User: The target is pantothenate synthetase from Acidithiobacillus ferrooxidans.

Target sequence: MAIFKDIAGLRQWRQSLHGTLALVPTMGNLHEGHLALVRLAANRAEHVLVSIYVNPLQFGPGEDFANYPRTLDQDLQRLHEAGCQTVFTPDDGLMYPRGRQDISIVMPPRSLSKVLCGASRPGHFAGVCTVLSKLLHMVAPEILILGEKDYQQLRIVQQMVADLNLNVQVLPGPLQREADGLAYSSRNIYLNLAERQVAPLLAETLFDLARRSTNDAAVSDLAATGWERLERAGFLPEYLELRDAQTLQSLALPQPGARWFAAARLGQIRLIDNVIIS

Starting minibinder: NEEVLEAIRKLAEIGDNPLVAYGLIDDYEYDDDPELSDDQKMVKLLRKAVKYFDKRDEKVKNDPEKLKEYDELLKMLKKILKKLKKKTGDDSDD

Folding the sequences together gives this model.
């Protein structure tokens, strides 16, 4: 396993490669959702690079940057067992050598970024676009793998790549779930035992709403029903919305291919999920 | 209005993430709600900014000079917000 910690070594390795390269960007604390992305990358490219970097520009005041789980040795072991041969582990000094105060940034499209998570997290998706643009320029991959768990991020990055004419294919990885349906997340480890028993109801609610999303069902009635179900289970819902999968615009009536999006707090943990309707 | 925007930029700088300010200010500058006056848009910005910055980072909490400057700026924003709520007839408390 090769581990890169500087740009010069990374670029020398990249220049020596023959064949296609896929990048799987992560913030570490790898779980089965990340490993599924690595396997997808290995099936679609001859070479796979995983990056591990907790990006400070995508965390705001009072968010969990300081407490974000950091498990590099375990992450490397999991990647080794998954057959991943190359990892990039930049630190802040490498990613932001002049600090973060006066740097070039990449801003997301407003219509995609000011809804859902972006409504409560000012600047978050600009931080995502900025770090991914940097990684894409450092790595120069043919394929960028992003999971559907963070679907809003996926759409924003797809549009960024198109708008900026970046020579990379964005390949979505299907959302991965624990046996009880809970979406994999690095933050699941912070759920206590009681919370962990309740947490799968978020996904169950979304799947039930998707089944009920017939062409003539009022989205507002469905959302109210799902919201009450989450509240009774002990969640504090932030949003529960059906939106167009490409534009993320609100829908009054279901359309095939639309997605239900949810964010809700359970104890101290904010959980997100999304489910497509048919 | 410019002094509010500069205070928001400075708060984000002290917290070492200027993109928070860009996000807040971008939402304000591109707010096209026809039901809101300019003062009402500024109230909306100030409510968001005060709520968001009141949370403080560990880097700010653990640096007495940064914390002092941060708290002075936040106090200034709260004072301006209170004045504008009166001017716009918004007596709501949070």

Every structure here, and every verdict on whether a change strengthens, weakens or preserves binding, is computed rather than measured.

The first round is K55L/R56Q, in a binder loop. K55 rests against the target's P61 and G62, which R56 only grazes. Is this likely to hurt the interaction?

Reply: No, the predicted interaction stays about the same, and the starting design remains the baseline. The binder's L55 makes a backbone-to-backbone hydrogen bond with target G62, which Q56 just brushes. Neither positive charge seems essential.

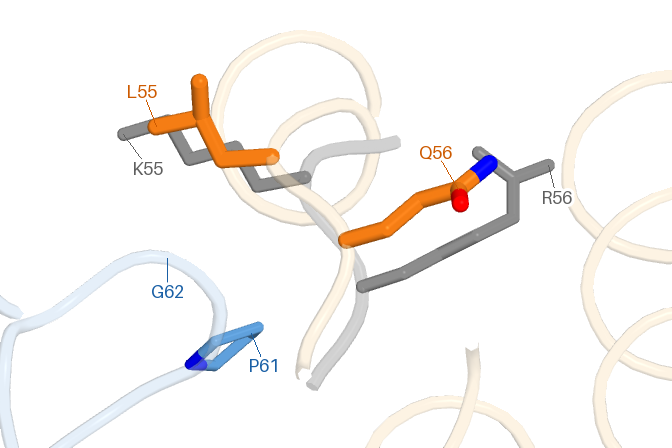
K55L/R56Q beside target P61 and G62, with old side chains in gray, new ones in orange and target residues in blue. Each close-up shows one of several predicted models, with close polar atoms joined by dashes; some don't hold up in repeat predictions, and the text doesn't count them.

User: E13, in the binder's first helix, lies against target Q101 and hydrogen-bonds to it through the backbone. Does E13V make the binder less sticky?

Reply: Yes, it is predicted to be less sticky, so E13 stays. Valine still touches target Q101, but the hydrogen bond is gone. Valine branches close to the backbone and suits helices poorly, which may disturb the geometry that bond needs.

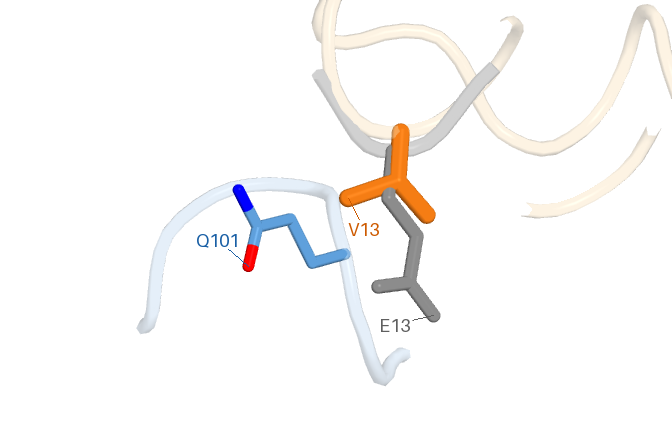
E13V next to target Q101.

User: In the binder's second helix, V20 contacts target P61 and Y30 contacts target R110. Is V20I/Y30N a poorer binder than the baseline?

Reply: No, it is predicted to bind better and becomes the baseline. The binder's I20 now meets target P122 and N30 still lies against target R110, while binder F53 loses touch with target P61. The longer isoleucine may fit the proline-bearing surface better, but the changes come together, so neither can be credited alone.

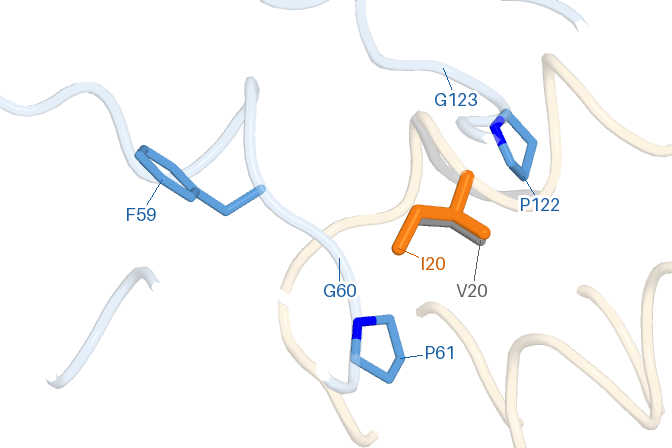
V20I among target F59, G60, P61, P122 and G123.

User: The binder's L19, in the second helix, nestles among target L57, I105 and A126. Its E58, in the fourth, skims target A66. Does L19E/E58A reduce binding?

Reply: Yes, predicted binding falls sharply, and the pair is dropped. The variant cannot be placed reliably on the target, so its contacts are unknown. Putting a charge into a hydrophobic patch is the likely cost, though the two changes are not separated.

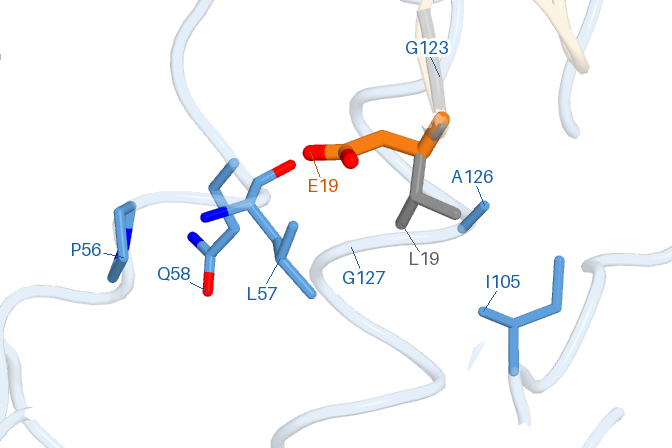
L19E, overlaid on the earlier design's pose, near target L57, I105 and A126.

User: The binder's N30 sits against target R110. Is N30D likely to hurt the interaction?

Reply: Yes, the prediction is that it hurts, so N30 is kept. Aspartate retains the contact and adds a salt bridge to target R110, so the contacts do not explain the loss. Pairing opposite charges does not guarantee a gain.

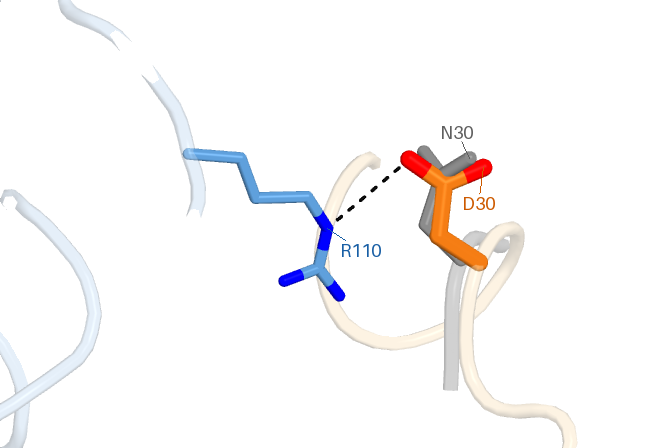
N30D beside target R110.

User: L19K/E58L again replaces the binder leucine that meets target L57, I105 and A126, and the glutamate at the edge of target A66. Does the binder become less sticky?

Reply: Yes, far less sticky by prediction, and the baseline stands. No trustworthy bound arrangement emerges. Variants with either charge at binder position 19 fare badly, suggesting that the patch needs a nonpolar partner, although position 58 changes both times too.

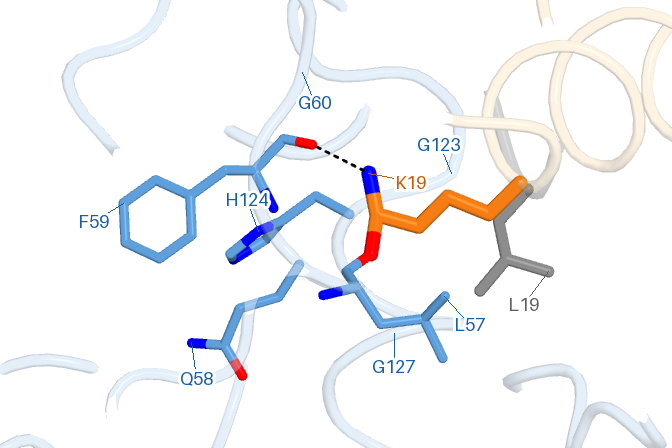
L19K near target L57, Q58, F59, G123 and H124.

User: K55G removes the binder side chain lying along target P61 and G62. Is this variant a poorer binder?

Reply: No, it is modelled as equivalent, and the baseline keeps K55. The glycine forms a backbone-to-backbone hydrogen bond with target G62, and the binder's I20 and F53 both pick up target P61. These contacts may make up for the missing side chain.

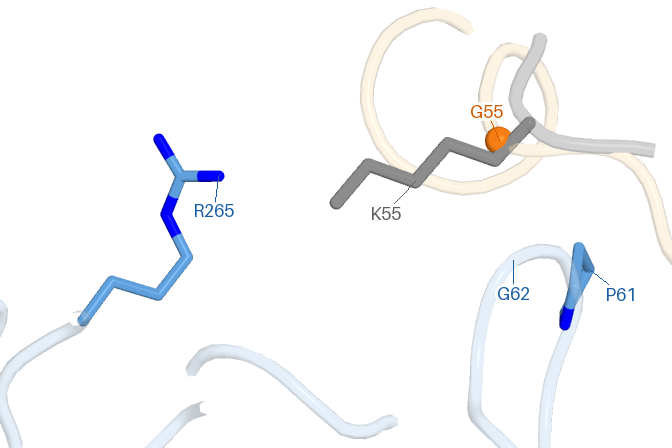
K55G with target P61, G62 and R265.

User: The binder's loop residue E35 has no lasting contact with the target, while its K55 touches target P61 and G62. Does E35S/K55L reduce binding?

Reply: No, computed binding holds, and the baseline is unchanged. The serine finds no steady partner either, and the leucine touches the same residues as the lysine. With lysine, leucine and glycine all tolerated, binder position 55 appears undemanding.

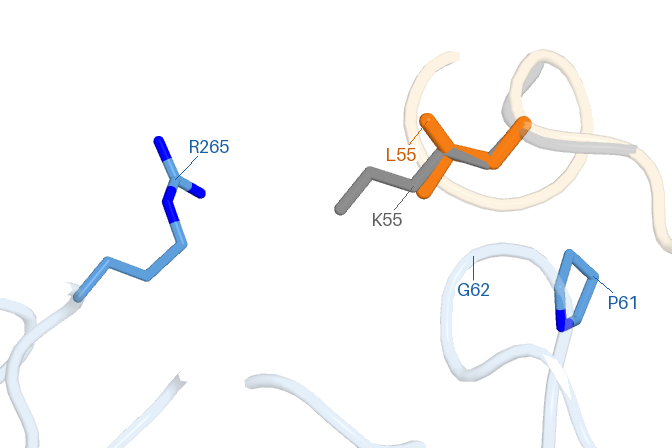
K55L with target P61, G62 and R265.

User: L19Y changes only the binder leucine seated among target L57, I105 and A126. Is it likely to hurt the interaction?

Reply: Yes, it is predicted to hurt severely, so L19 stays. There is no dependable model of the complex, but this time the loss belongs to binder position 19 alone. Tyrosine's bulky ring and polar hydroxyl probably do not fit, implying that size and shape matter as well as charge.

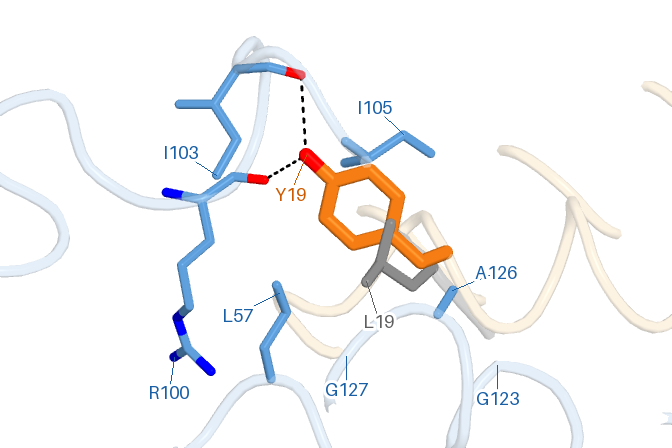
L19Y amid target L57, I103, I105 and A126.

User: With N30G, which removes the binder side chain resting on target R110, does the binder become less sticky?

Reply: Yes, it is expected to be less sticky, and the change is discarded. Glycine hardly reaches target R110, and binder E13 no longer packs against target Q101. The loss of contact and glycine's tendency to loosen helices could both contribute.

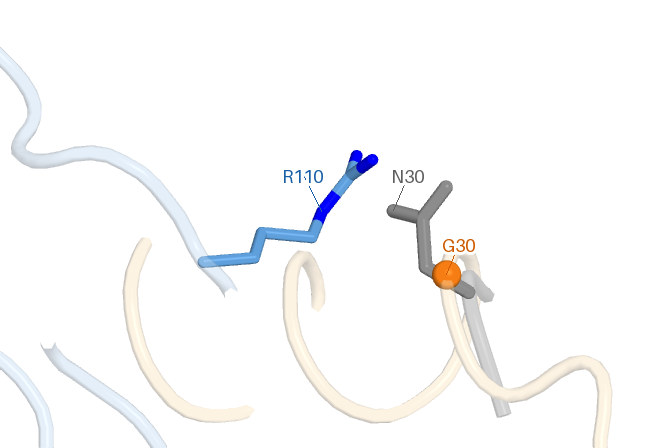
N30G beside target R110.

User: G23, in the binder's second helix, makes only glancing contact with target P122 and G123. Is G23A a poorer binder than the baseline?

Reply: No, it is a better binder in the prediction, and becomes the baseline. Alanine's methyl group settles against target P122, and binder K55 gains a backbone-to-backbone hydrogen bond with target G62. The methyl probably fills a small gap while also steadying the helix.

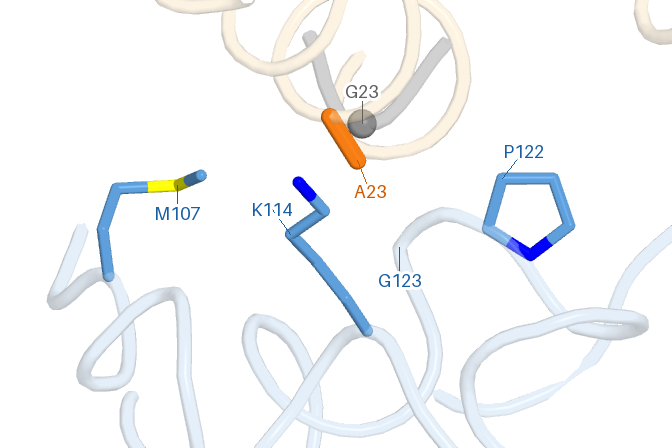
G23A near target M107, K114, P122 and G123.

User: The binder's E13 touches target Q101 and makes a backbone hydrogen bond to it. Does E13K reduce binding?

Reply: No, predicted binding holds, and E13 remains in the baseline. Lysine keeps both contacts despite the reversed charge. Since valine loses the hydrogen bond and fares worse, preserving that bond seems to matter more than the charge.

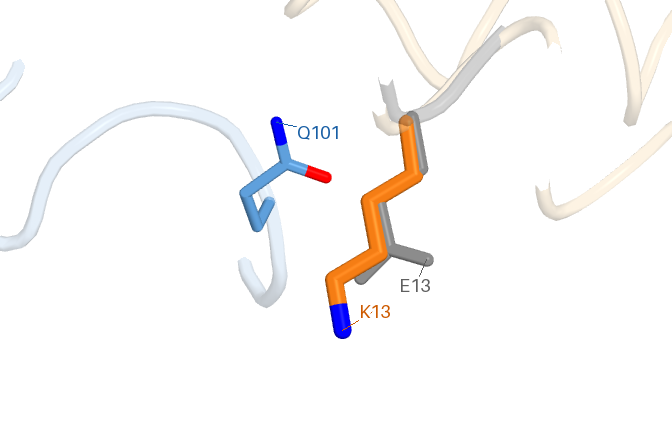
E13K next to target Q101.

User: Y52, in the binder's third helix, lies against target P61 and P122 and hydrogen-bonds to target E63. Is Y52T likely to hurt the interaction?

Reply: No, it is actually predicted to help, and it joins the baseline. Threonine gives up the hydrogen bond but keeps both proline contacts, and binder I20 now reaches target P61 as well. A smaller side chain may let the binder sit more snugly against these target loops.

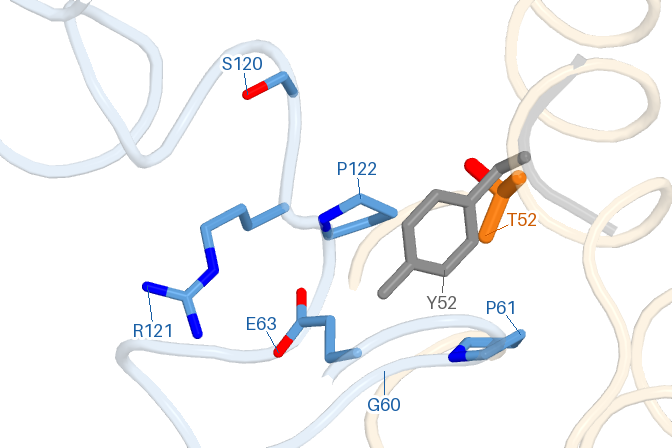
Y52T among target G60, P61, E63 and P122.

User: D27, in the binder's second helix, only brushes target K114. Does D27S make the binder less sticky?

Reply: No, it is computed to be about as sticky, so the baseline keeps D27. Serine makes no consistent contact with the target, which suggests that the aspartate's fleeting encounter with the lysine contributes little.

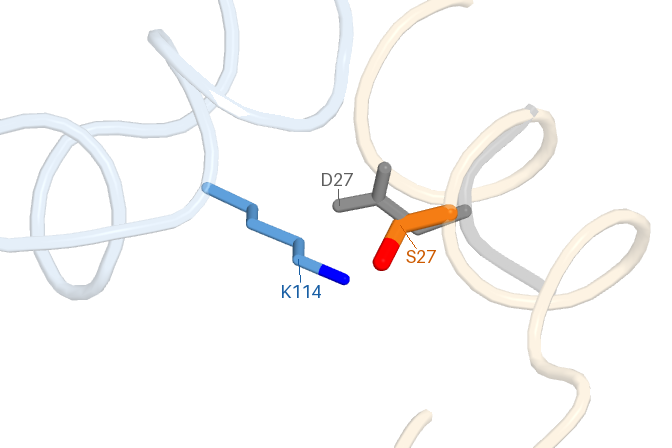
D27S near target K114.

User: The binder's loop residue D16 has a salt bridge and a backbone hydrogen bond with target R100, plus a hydrogen bond to target Q101. Its L19 contacts target L57, I105 and A126. Is D16K/L19V a poorer binder?

Reply: Yes, it is predicted to be far poorer, and is not kept. The lysine retains only the backbone bond to target R100. The valine keeps leucine's partners and adds target G123, while binder Y22 gains target M107. Losing the polar contacts and placing a positive charge near arginine is a plausible cause, but the shorter valine may also fill its patch less well. This round cannot divide the blame.

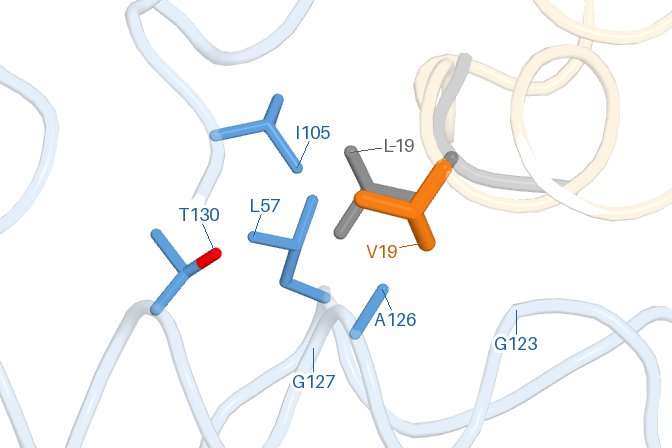
L19V amid target L57, I105, G123 and A126.

User: D16Q changes only the binder aspartate that bonds with target R100 and Q101. Does it reduce binding?

Reply: Yes, it reduces predicted binding, so D16 stays. Glutamine keeps the backbone bond and makes another hydrogen bond to target R100, but loses the salt bridge and the bond to target Q101. A short, negatively charged side chain seems best suited here, in keeping with the lysine variant.

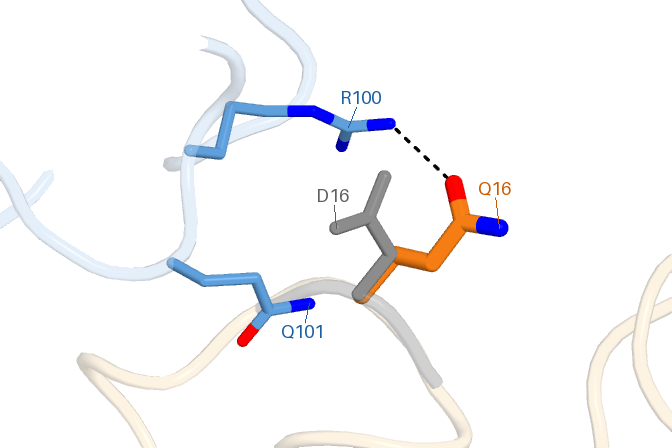
D16Q beside target R100 and Q101.

User: Which design comes out best overall?

Reply: The one carrying V20I/G23A/Y30N/Y52T. It is predicted to bind far better than the starting design, and its interface is modelled with confidence.

Final sequence: NEEVLEAIRKLAEIGDNPLIAYALIDDYENDDDPELSDDQKMVKLLRKAVKTFDKRDEKVKNDPEKLKEYDELLKMLKKILKKLKKKTGDDSDD

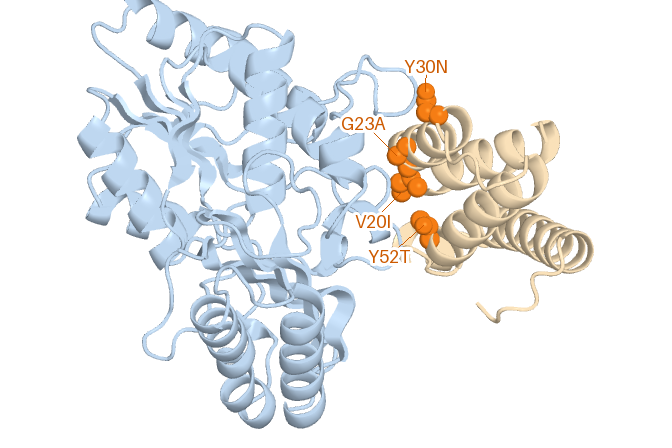
The whole final complex, with the target in pale blue, the binder in pale orange and side chains that differ from the start as orange spheres.

User: What does this target want from a binder?

Reply: The predictions favor a closely fitted hydrophobic face on the binder's second helix. That means leucine at 19 against target L57, I105 and A126, and alanine rather than glycine at 23 against target P122. Target P61 and P122 are also met by the binder's I20, adopted only together with N30, and by position 52, where compact threonine is preferred to tyrosine.

Around that face, they favor aspartate at binder position 16 for target R100 and Q101, and asparagine at 30, which hydrogen-bonds to target R110 in the final model. At binder position 13, either glutamate or lysine preserves the backbone bond to target Q101. The final model also has binder N17 bonding to the backbone of target L57 and F59, and binder D26 pairing with target R110, though no round tests them. Binder positions 27, 35, 55 and 56 appear tolerant of the changes tried.

The predictions argue against tyrosine, and probably any charge, at binder position 19, against valine at 13, against aspartate or glycine at 30, and against giving up the aspartate at 16.